The target was a DNA-binding protein from Novosphingobium umbonatum.

Target sequence: MGLPMKQEAALESQNHLMKTEEAGRYLGLSSSLLNKLRLTGGGPVFVRLAGRAIRYRKADLDAWVNASVMASTSAYPESTGAAA

Starting binder sequence: LSEFIKKNLDKFEEQLSDEEKEIFYDALSFMHEENPKLFEEALENGDTKEFEEYLDEKEELYKKEDPSLAKKFKKARKILEEFIKFIKKNQ

Modelled complex:
Amino acid sequence: MGLPMKQEAALESQNHLMKTEEAGRYLGLSSSLLNKLRLTGGGPVFVRLAGRAIRYRKADLDAWVNASVMASTSAYPESTGAAA
Amino acid sequence: LSEFIKKNLDKFEEQLSDEEKEIFYDALSFMHEENPKLFEEALENGDTKEFEEYLDEKEELYKKEDPSLAKKFKKARKILEEFIKFIKKNQ
């Protein structure tokens, strides 16, 4: 009966904020793509500090990656399910 | 933002260097967050008067508070003006 990993990850990330360049390096994506996703939507949750400072929390980047994971799944209603 | 604007962003950015894209999108995301109505009216409707007044005020504020930010903001504004012209040509 152990605690799930997500509780530990949340504790580890709450004191650490990444600038866009750091977040890009963490994700393996360009900082310009992250900037664009803040504008267009569909990117990670971010924090705006002190008027203009943009920061990303590791937990939010990880959550965005997890939400972006797609495998063939019957829970996805429109793609492969069309044949059924 | 509308799919029209998103599609035009994709086309327009092809002419930008990586550095220009960083400056452009960093500033645009900030402008949109701070004043989404004016930003969208400028891009979607071509209604740029109030948006340009807003940008003038922000640039003057930055010149007083952080000249290096003001310089980046001015560069971003020039790229944004080109984008707005690009959108209008594709209408």
């Amino acid at each position: 009966m152990g605690l799930p990993m997500k509780q530990e990850a949340a504790l580890e990330s709450q004191n650490h904020l990444m600038k866009t360049e750091e977040a890009g390096r963490y994700l393996g994506l360009s900082s310009s793509l992250l900037n664009k996703l803040r504008l267009t939507g569909g990117g990670p949750v971010f924090v705006r500090l002190a008027g203009r400072a943009i920061r990303y929390r590791k937990a939010d980047l990880d959550a965005w990656v997890n939400a972006s994971v797609m495998a063939s799944t019957s829970a996805y209603p429109e793609s492969t399910g069309a044949a059924a | 933002l509308s799919e029209f604007i998103k599609k035009n962003l994709d086309k327009f950015e092809e002419q930008l260097s990586d550095e220009e894209k960083e400056i452009f999108y960093d500033a645009l995301s900030f402008m949109h967050e701070e004043n989404p109505k004016l930003f969208e009216e400028a891009l979607e409707n071509g209604d740029t008067k109030e948006f340009e007044e807003y940008l003038d005020e922000k640039e003057e504020l930055y010149k007083k508070e952080d000249p290096s930010l003001a310089k980046k903001f001015k560069k971003a504004r020039k790229i944004l003006e080109e984008f707005i012209k690009f959108i209008k040509k594709n209408q």

All structures and binding effects described here, however plausible, were computed and not measured.

The first variant, D10G/E13R, scored below the starting design. In the binder's first helix, D10 and E13 had both formed salt bridges with target K36. The variant could not be placed reliably on the target, so its contacts were unknown. Glycine removed one negative charge and arginine reversed the other, which probably made the surface less welcoming to a lysine. Glycine may also have loosened the helix.

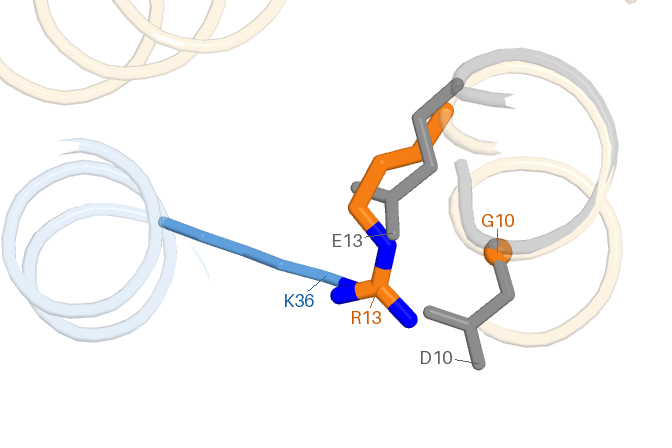
D10G/E13R near target K36, with the variant laid onto the earlier pose; old side chains are gray, new ones orange and target residues blue. Here and below, any dashes link polar atoms that lie close in one sampled model; the text follows the consensus of the predictions, so the two can differ.

With S29A/F30E, in the binder's second helix, computed binding stayed about level, and the starting design remained the running best. Binder S29 had hydrogen-bonded to target R38 and rested against target L39; alanine gave up the bond but lay against both residues. Binder F30 had leaned on target R48 and R52, whereas glutamate only grazed them despite its complementary charge. Binder E22 gained a hydrogen bond to the backbone of target S32. The mutations may each have mattered little, or their effects may have cancelled.

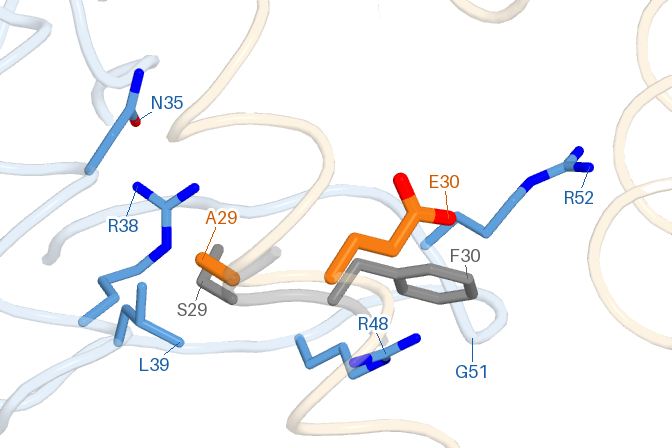
S29A/F30E beside target R38, L39, R48 and R52.

Y25D/E33F underperformed the starting design in silico and yielded no dependable pose. Binder Y25 had spread its ring across target N35, K36 and L39, while binder E33, further along the second helix, had touched target F46. A short, charged aspartate seemed a poor substitute for a ring covering a leucine, although the phenylalanine at position 33 could have shared the blame.

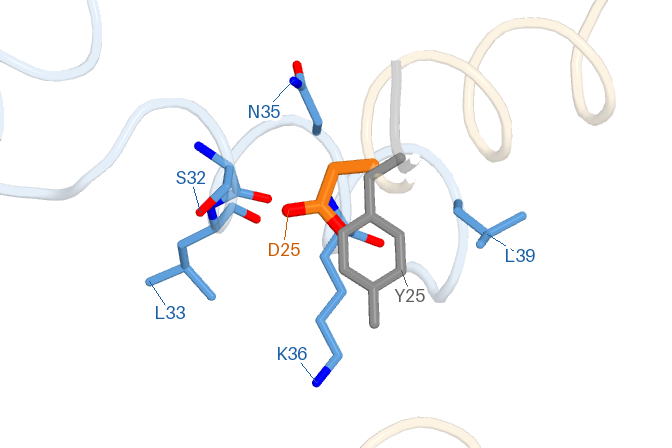
Y25D, laid onto the earlier pose, near target N35, K36 and L39.

D18E/S29A scored far above the starting design and became the running best. Binder D18, early in the second helix, had made no lasting contact, but glutamate, longer by a methylene group, reached target S32 and hydrogen-bonded to it. Binder A29 again sat against target R38 and L39, and binder E22 exchanged its hydrogen bond to target S31 for a simple contact. Since S29A had already appeared in a neutral pair, the added reach at position 18 was an attractive explanation, though F30E could have masked a benefit from alanine in that earlier variant.

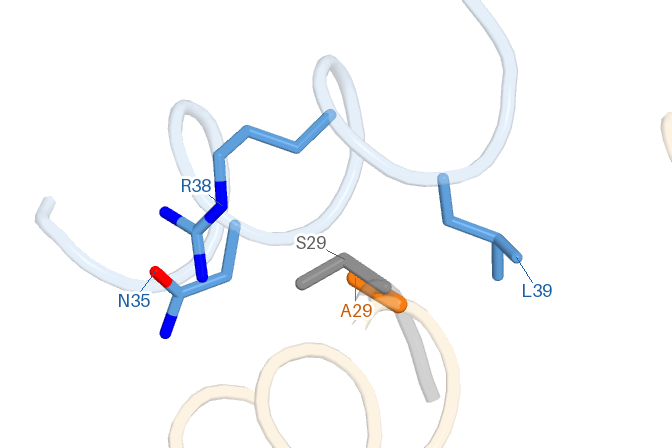
S29A beside target N35, R38 and L39.

Computed binding fell sharply with K21A/A29V, and the model could not settle on a complex. Binder K21 had only brushed target S32, whereas binder A29 lay directly against target R38 and L39. Valine is bulkier, branches close to the backbone and favors helices less than alanine does, so it may have fitted poorly in the middle of the binding helix. A contribution from the lost lysine could not be excluded.

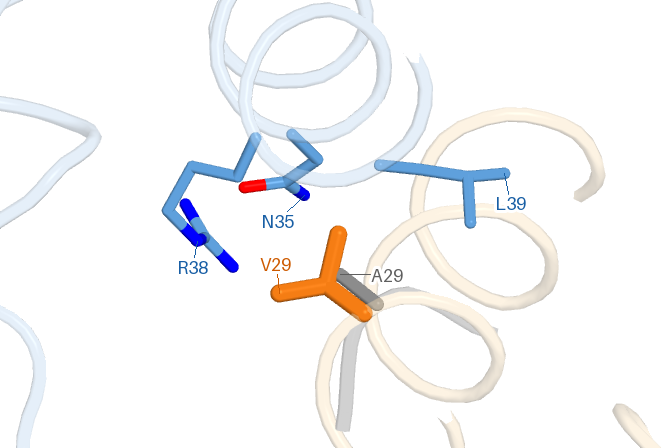
A29V, laid onto the earlier pose, facing target N35, R38 and L39.

E13R/E22Y was expected to hurt greatly, and it too lacked a trustworthy pose. Binder E13 had supplied a salt bridge to target K36. Binder E22 had touched target S31 and S32 and made a backbone hydrogen bond with target N35, while sitting near the similarly charged target E21. Both variants containing E13R had now lost ground, consistent with repulsion between arginine and the target lysine. The pair gave no separate verdict on tyrosine.

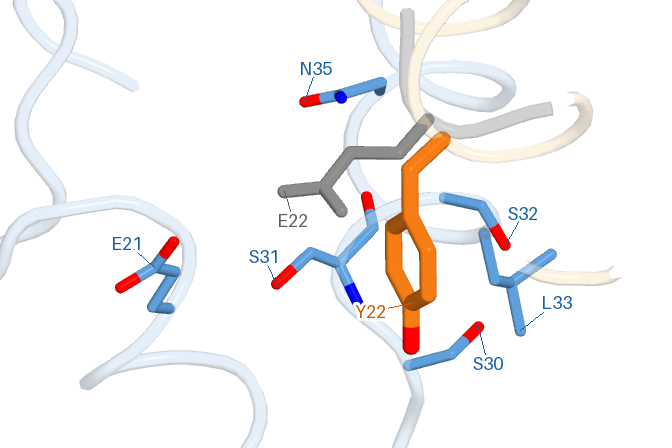
E22Y, laid onto the earlier pose, near target E21, S31, S32 and N35.

E22H/Y25W scored far below the running best. Binder H22 hydrogen-bonded to target S32 but lacked the glutamate's contacts with target S31 and N35. The larger ring of binder W25 covered target K36, L39 and T40, leaving N35. Nearby, binder D26 lost its salt bridge to target R38 and bonded to target S32 and N35 instead, binder A29 moved from target R38 toward N35, and binder E18 lost its bond to target S32. The helix appeared to have shifted, with the new contacts failing to repay the loss of the old.

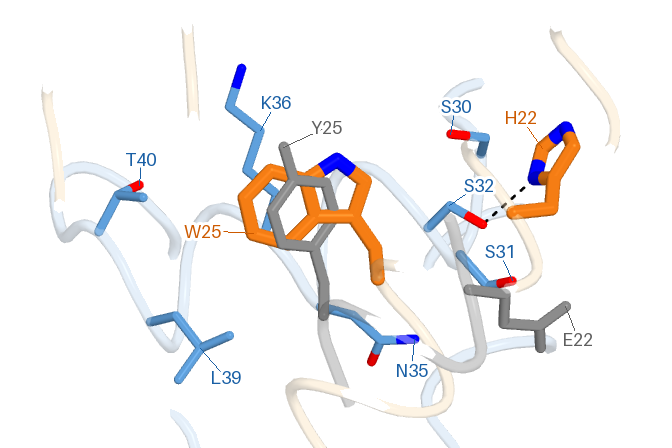
E22H/Y25W against target S32, N35, K36, L39 and T40.

L9S/H32M also underperformed by a wide margin in silico, with no convincing placement on the target. Binder H32 had rested on target L39, and binder L9, in the first helix, had made only glancing contact with target L39 and T40. Methionine is ordinarily a reasonable neighbor for leucine, so the contacts offered no clear explanation. Replacing a hydrophobic leucine with serine might have weakened the binder's own fold.

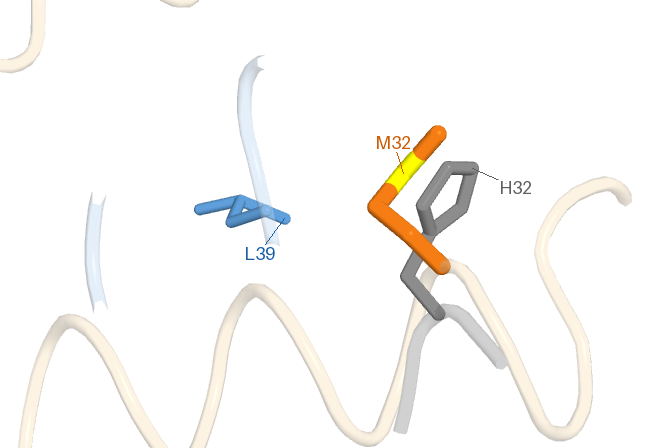
H32M, laid onto the earlier pose, next to target L39.

Computed binding went up with E22D/F30D, which became the running best. The shorter binder D22 hydrogen-bonded to target S31, N35 and the backbone of S32, kept the backbone bond with N35, and no longer lay close to the negative charge of target E21. Binder F30 had by this stage merely skimmed target G51, whereas D30 formed a salt bridge with target R48. Binder Y62 also came into contact with target R52. Both aspartates suited their surroundings, and the credit could not be divided between them.

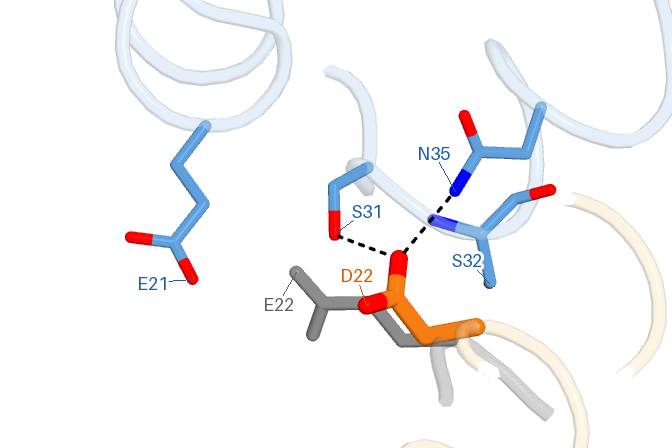
E22D among target E21, S31, S32 and N35.

E18D/D22E, which restored the starting residues at both positions, scored far below the running best. Binder D18 lost the hydrogen bond to target S32. Binder E22 bonded to target S31 but gave up the bonds to S32 and N35, and again approached target E21. Binder D26 lost contact with target N35, while binder E33 gained contact with target F46. Because the overall charge was unchanged, the result suggested that side-chain length mattered in positioning these acids.

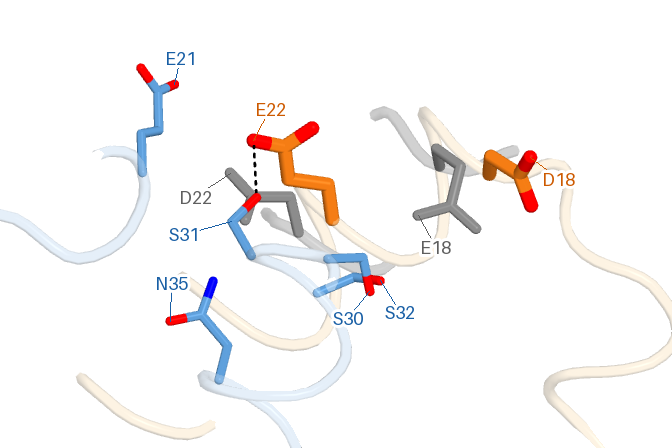
E18D/D22E near target E21, S31, S32 and N35.

L28M/E33K was expected to hurt badly, and its binding pose remained unresolved. Binder L28 had been nestled against target L39, and binder E33, in the running best, formed a salt bridge with target R48. Lysine would have brought a positive charge toward that arginine, a plausible source of the loss. The more flexible methionine may also have supported target L39 less well.

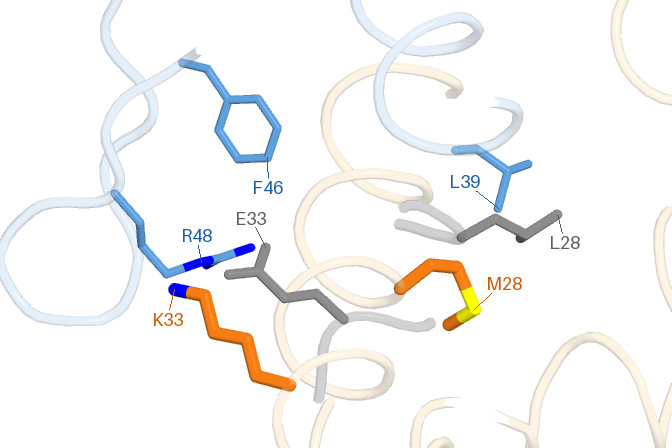
L28M/E33K, laid onto the earlier pose, near target L39, F46 and R48.

With K6H/E18D, computed binding went down. Binder K6, in the first helix, had lain along target T40 and hydrogen-bonded to its backbone; histidine kept the contact but not the bond. Binder D18 only grazed target S32, to which glutamate had bonded. Each mutation shortened a side chain that had reached a polar partner, and either could have accounted for the decline.

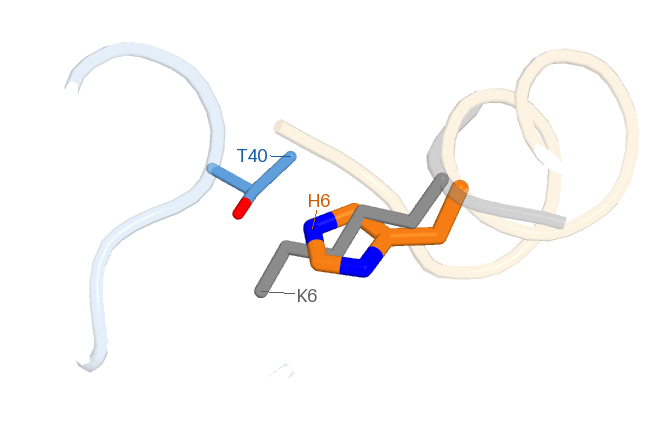
K6H beside target T40.

L28F/A29V heavily underperformed the running best in silico. Although larger than leucine, binder F28 scarcely met target L39. Binder V29 still touched target R38 and L39, as alanine had, so its extra bulk brought no new partners. The contacts alone did not explain so large a drop, but a second poor result involving A29V suggested limited room at this part of the interface.

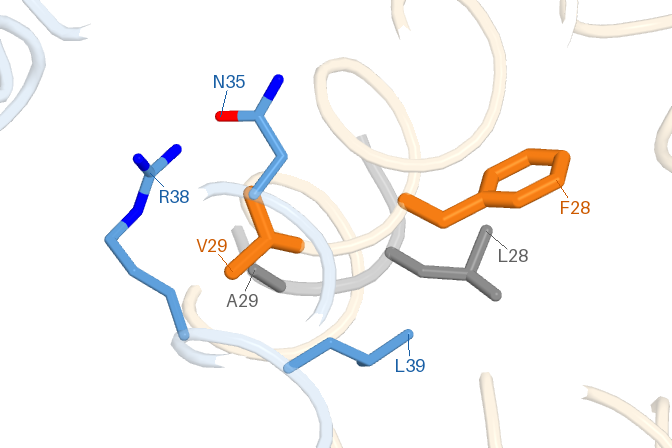
L28F/A29V facing target N35, R38 and L39.

K21L/D30E scored below the running best. Binder L21, like the lysine before it, hardly touched target S32. The clearer change was at binder position 30, where glutamate lost the salt bridge with target R48 and found no stable replacement. Binder Y62 also left target R52. As in the earlier F30E variant, glutamate failed to pair with the arginine, suggesting that the shorter aspartate placed its charge better.

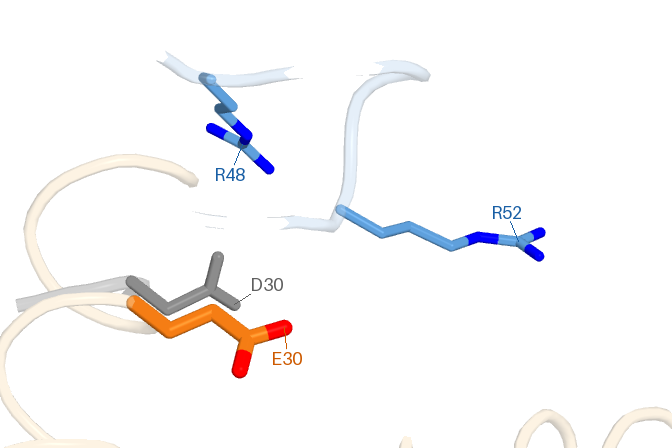
D30E near target R48 and R52.

E3S/D22Y outperformed the running best in silico and took its place. Binder position 3, in the first helix, had no persistent target contact before or after. Binder Y22 gave up the aspartate's side-chain hydrogen bonds but laid its ring across target T20, S31, S32 and N35, keeping the backbone bond with N35. Binder D26 lost contact with target N35, and binder Y62 with target R52. Broad, uncharged coverage near target E21 was the likeliest benefit, though an indirect effect of E3S remained possible. The result also cast more suspicion on E13R in the earlier E13R/E22Y variant.

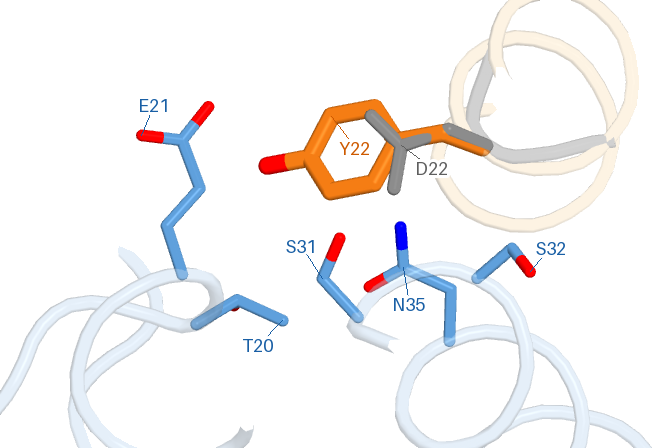
D22Y alongside target T20, E21, S31, S32 and N35.

H32K/E81K left computed binding essentially unchanged and was not carried forward. Binder K32 rested on target L39 as histidine had, presumably through the hydrocarbon portion of its side chain. Binder position 81, in the fifth helix, made no regular contact with either charge. Position 32 therefore seemed to allow some variety, provided the leucine stayed covered.

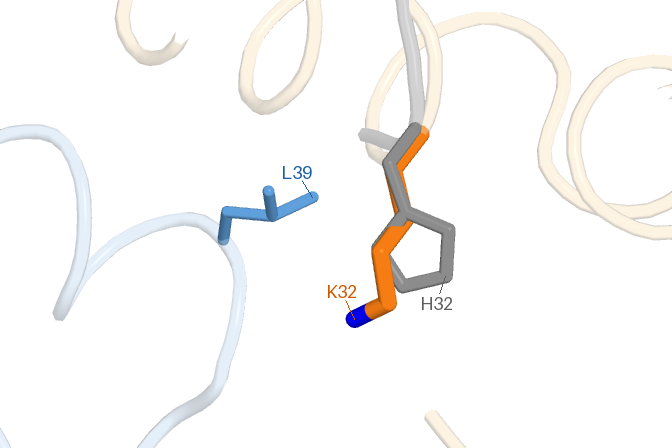
H32K next to target L39.

E18P/E65R scored far below the running best. Proline at binder position 18 could not make the glutamate's hydrogen bond and was left just brushing target S32; it may also have distorted the start of the helix. Binder E65, in the fourth helix, had formed a salt bridge with target R52, whereas arginine lost that pairing and only skirted target A50. Both mutations removed a favorable polar contact, and their costs could not be separated.

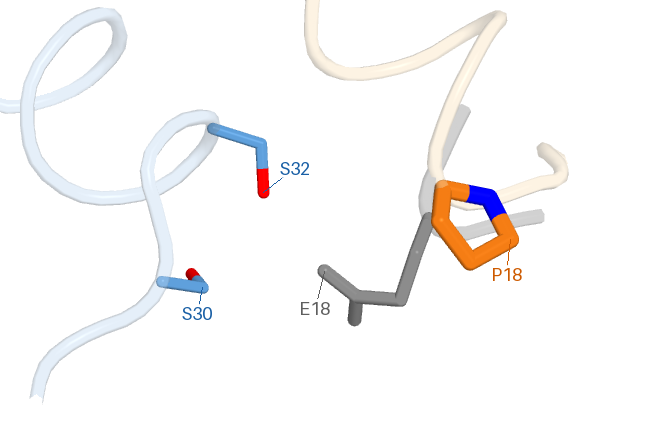
E18P near target S30 and S32.

The best design overall was thus the one produced by E3S/D22Y. It differed from the starting design by E3S/D18E/E22Y/S29A/F30D, scored far above it and had a confidently predicted interface.

Final binder sequence: LSSFIKKNLDKFEEQLSEEEKYIFYDALADMHEENPKLFEEALENGDTKEFEEYLDEKEELYKKEDPSLAKKFKKARKILEEFIKFIKKNQ

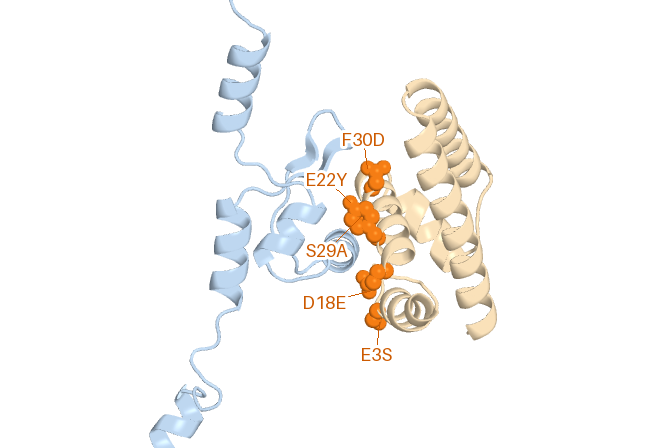
The whole final complex, with the target in pale blue, the binder in pale orange and the side chains that differ from the start as orange spheres.

For this target, the predictions favored a binder that enclosed target L39 and met the surrounding basic residues with well-placed acids. Binder Y25, L28, A29 and H32 in the second helix surrounded the leucine, assisted by binder L1 and F39. The preferred arrangement had tyrosine at 25, leucine at 28 and a small alanine at 29, with histidine or lysine acceptable at 32. Around it, binder D10 and E13 paired with target K36, binder D26 with target R38, binder D30 and E33 with target R48, and binder E65 with target R52.

At the polar edges, the predictions favored binder K6 reaching the backbone of target T40 and binder E18 reaching target S32. Binder position 22 did well with a compact, hydrogen-bonding aspartate, and the best design placed a broad tyrosine ring there. Because mutations came in pairs, each individual preference remained an inference. Taken together, the predictions argued against positive charges at binder positions 13, 33 and 65, added bulk at 25, 28 and 29, aspartate at 25, and aspartate or proline at 18. They also disfavored glutamate at 22 and 30, where the right charge or polarity appeared to count only when the side chain had the right length.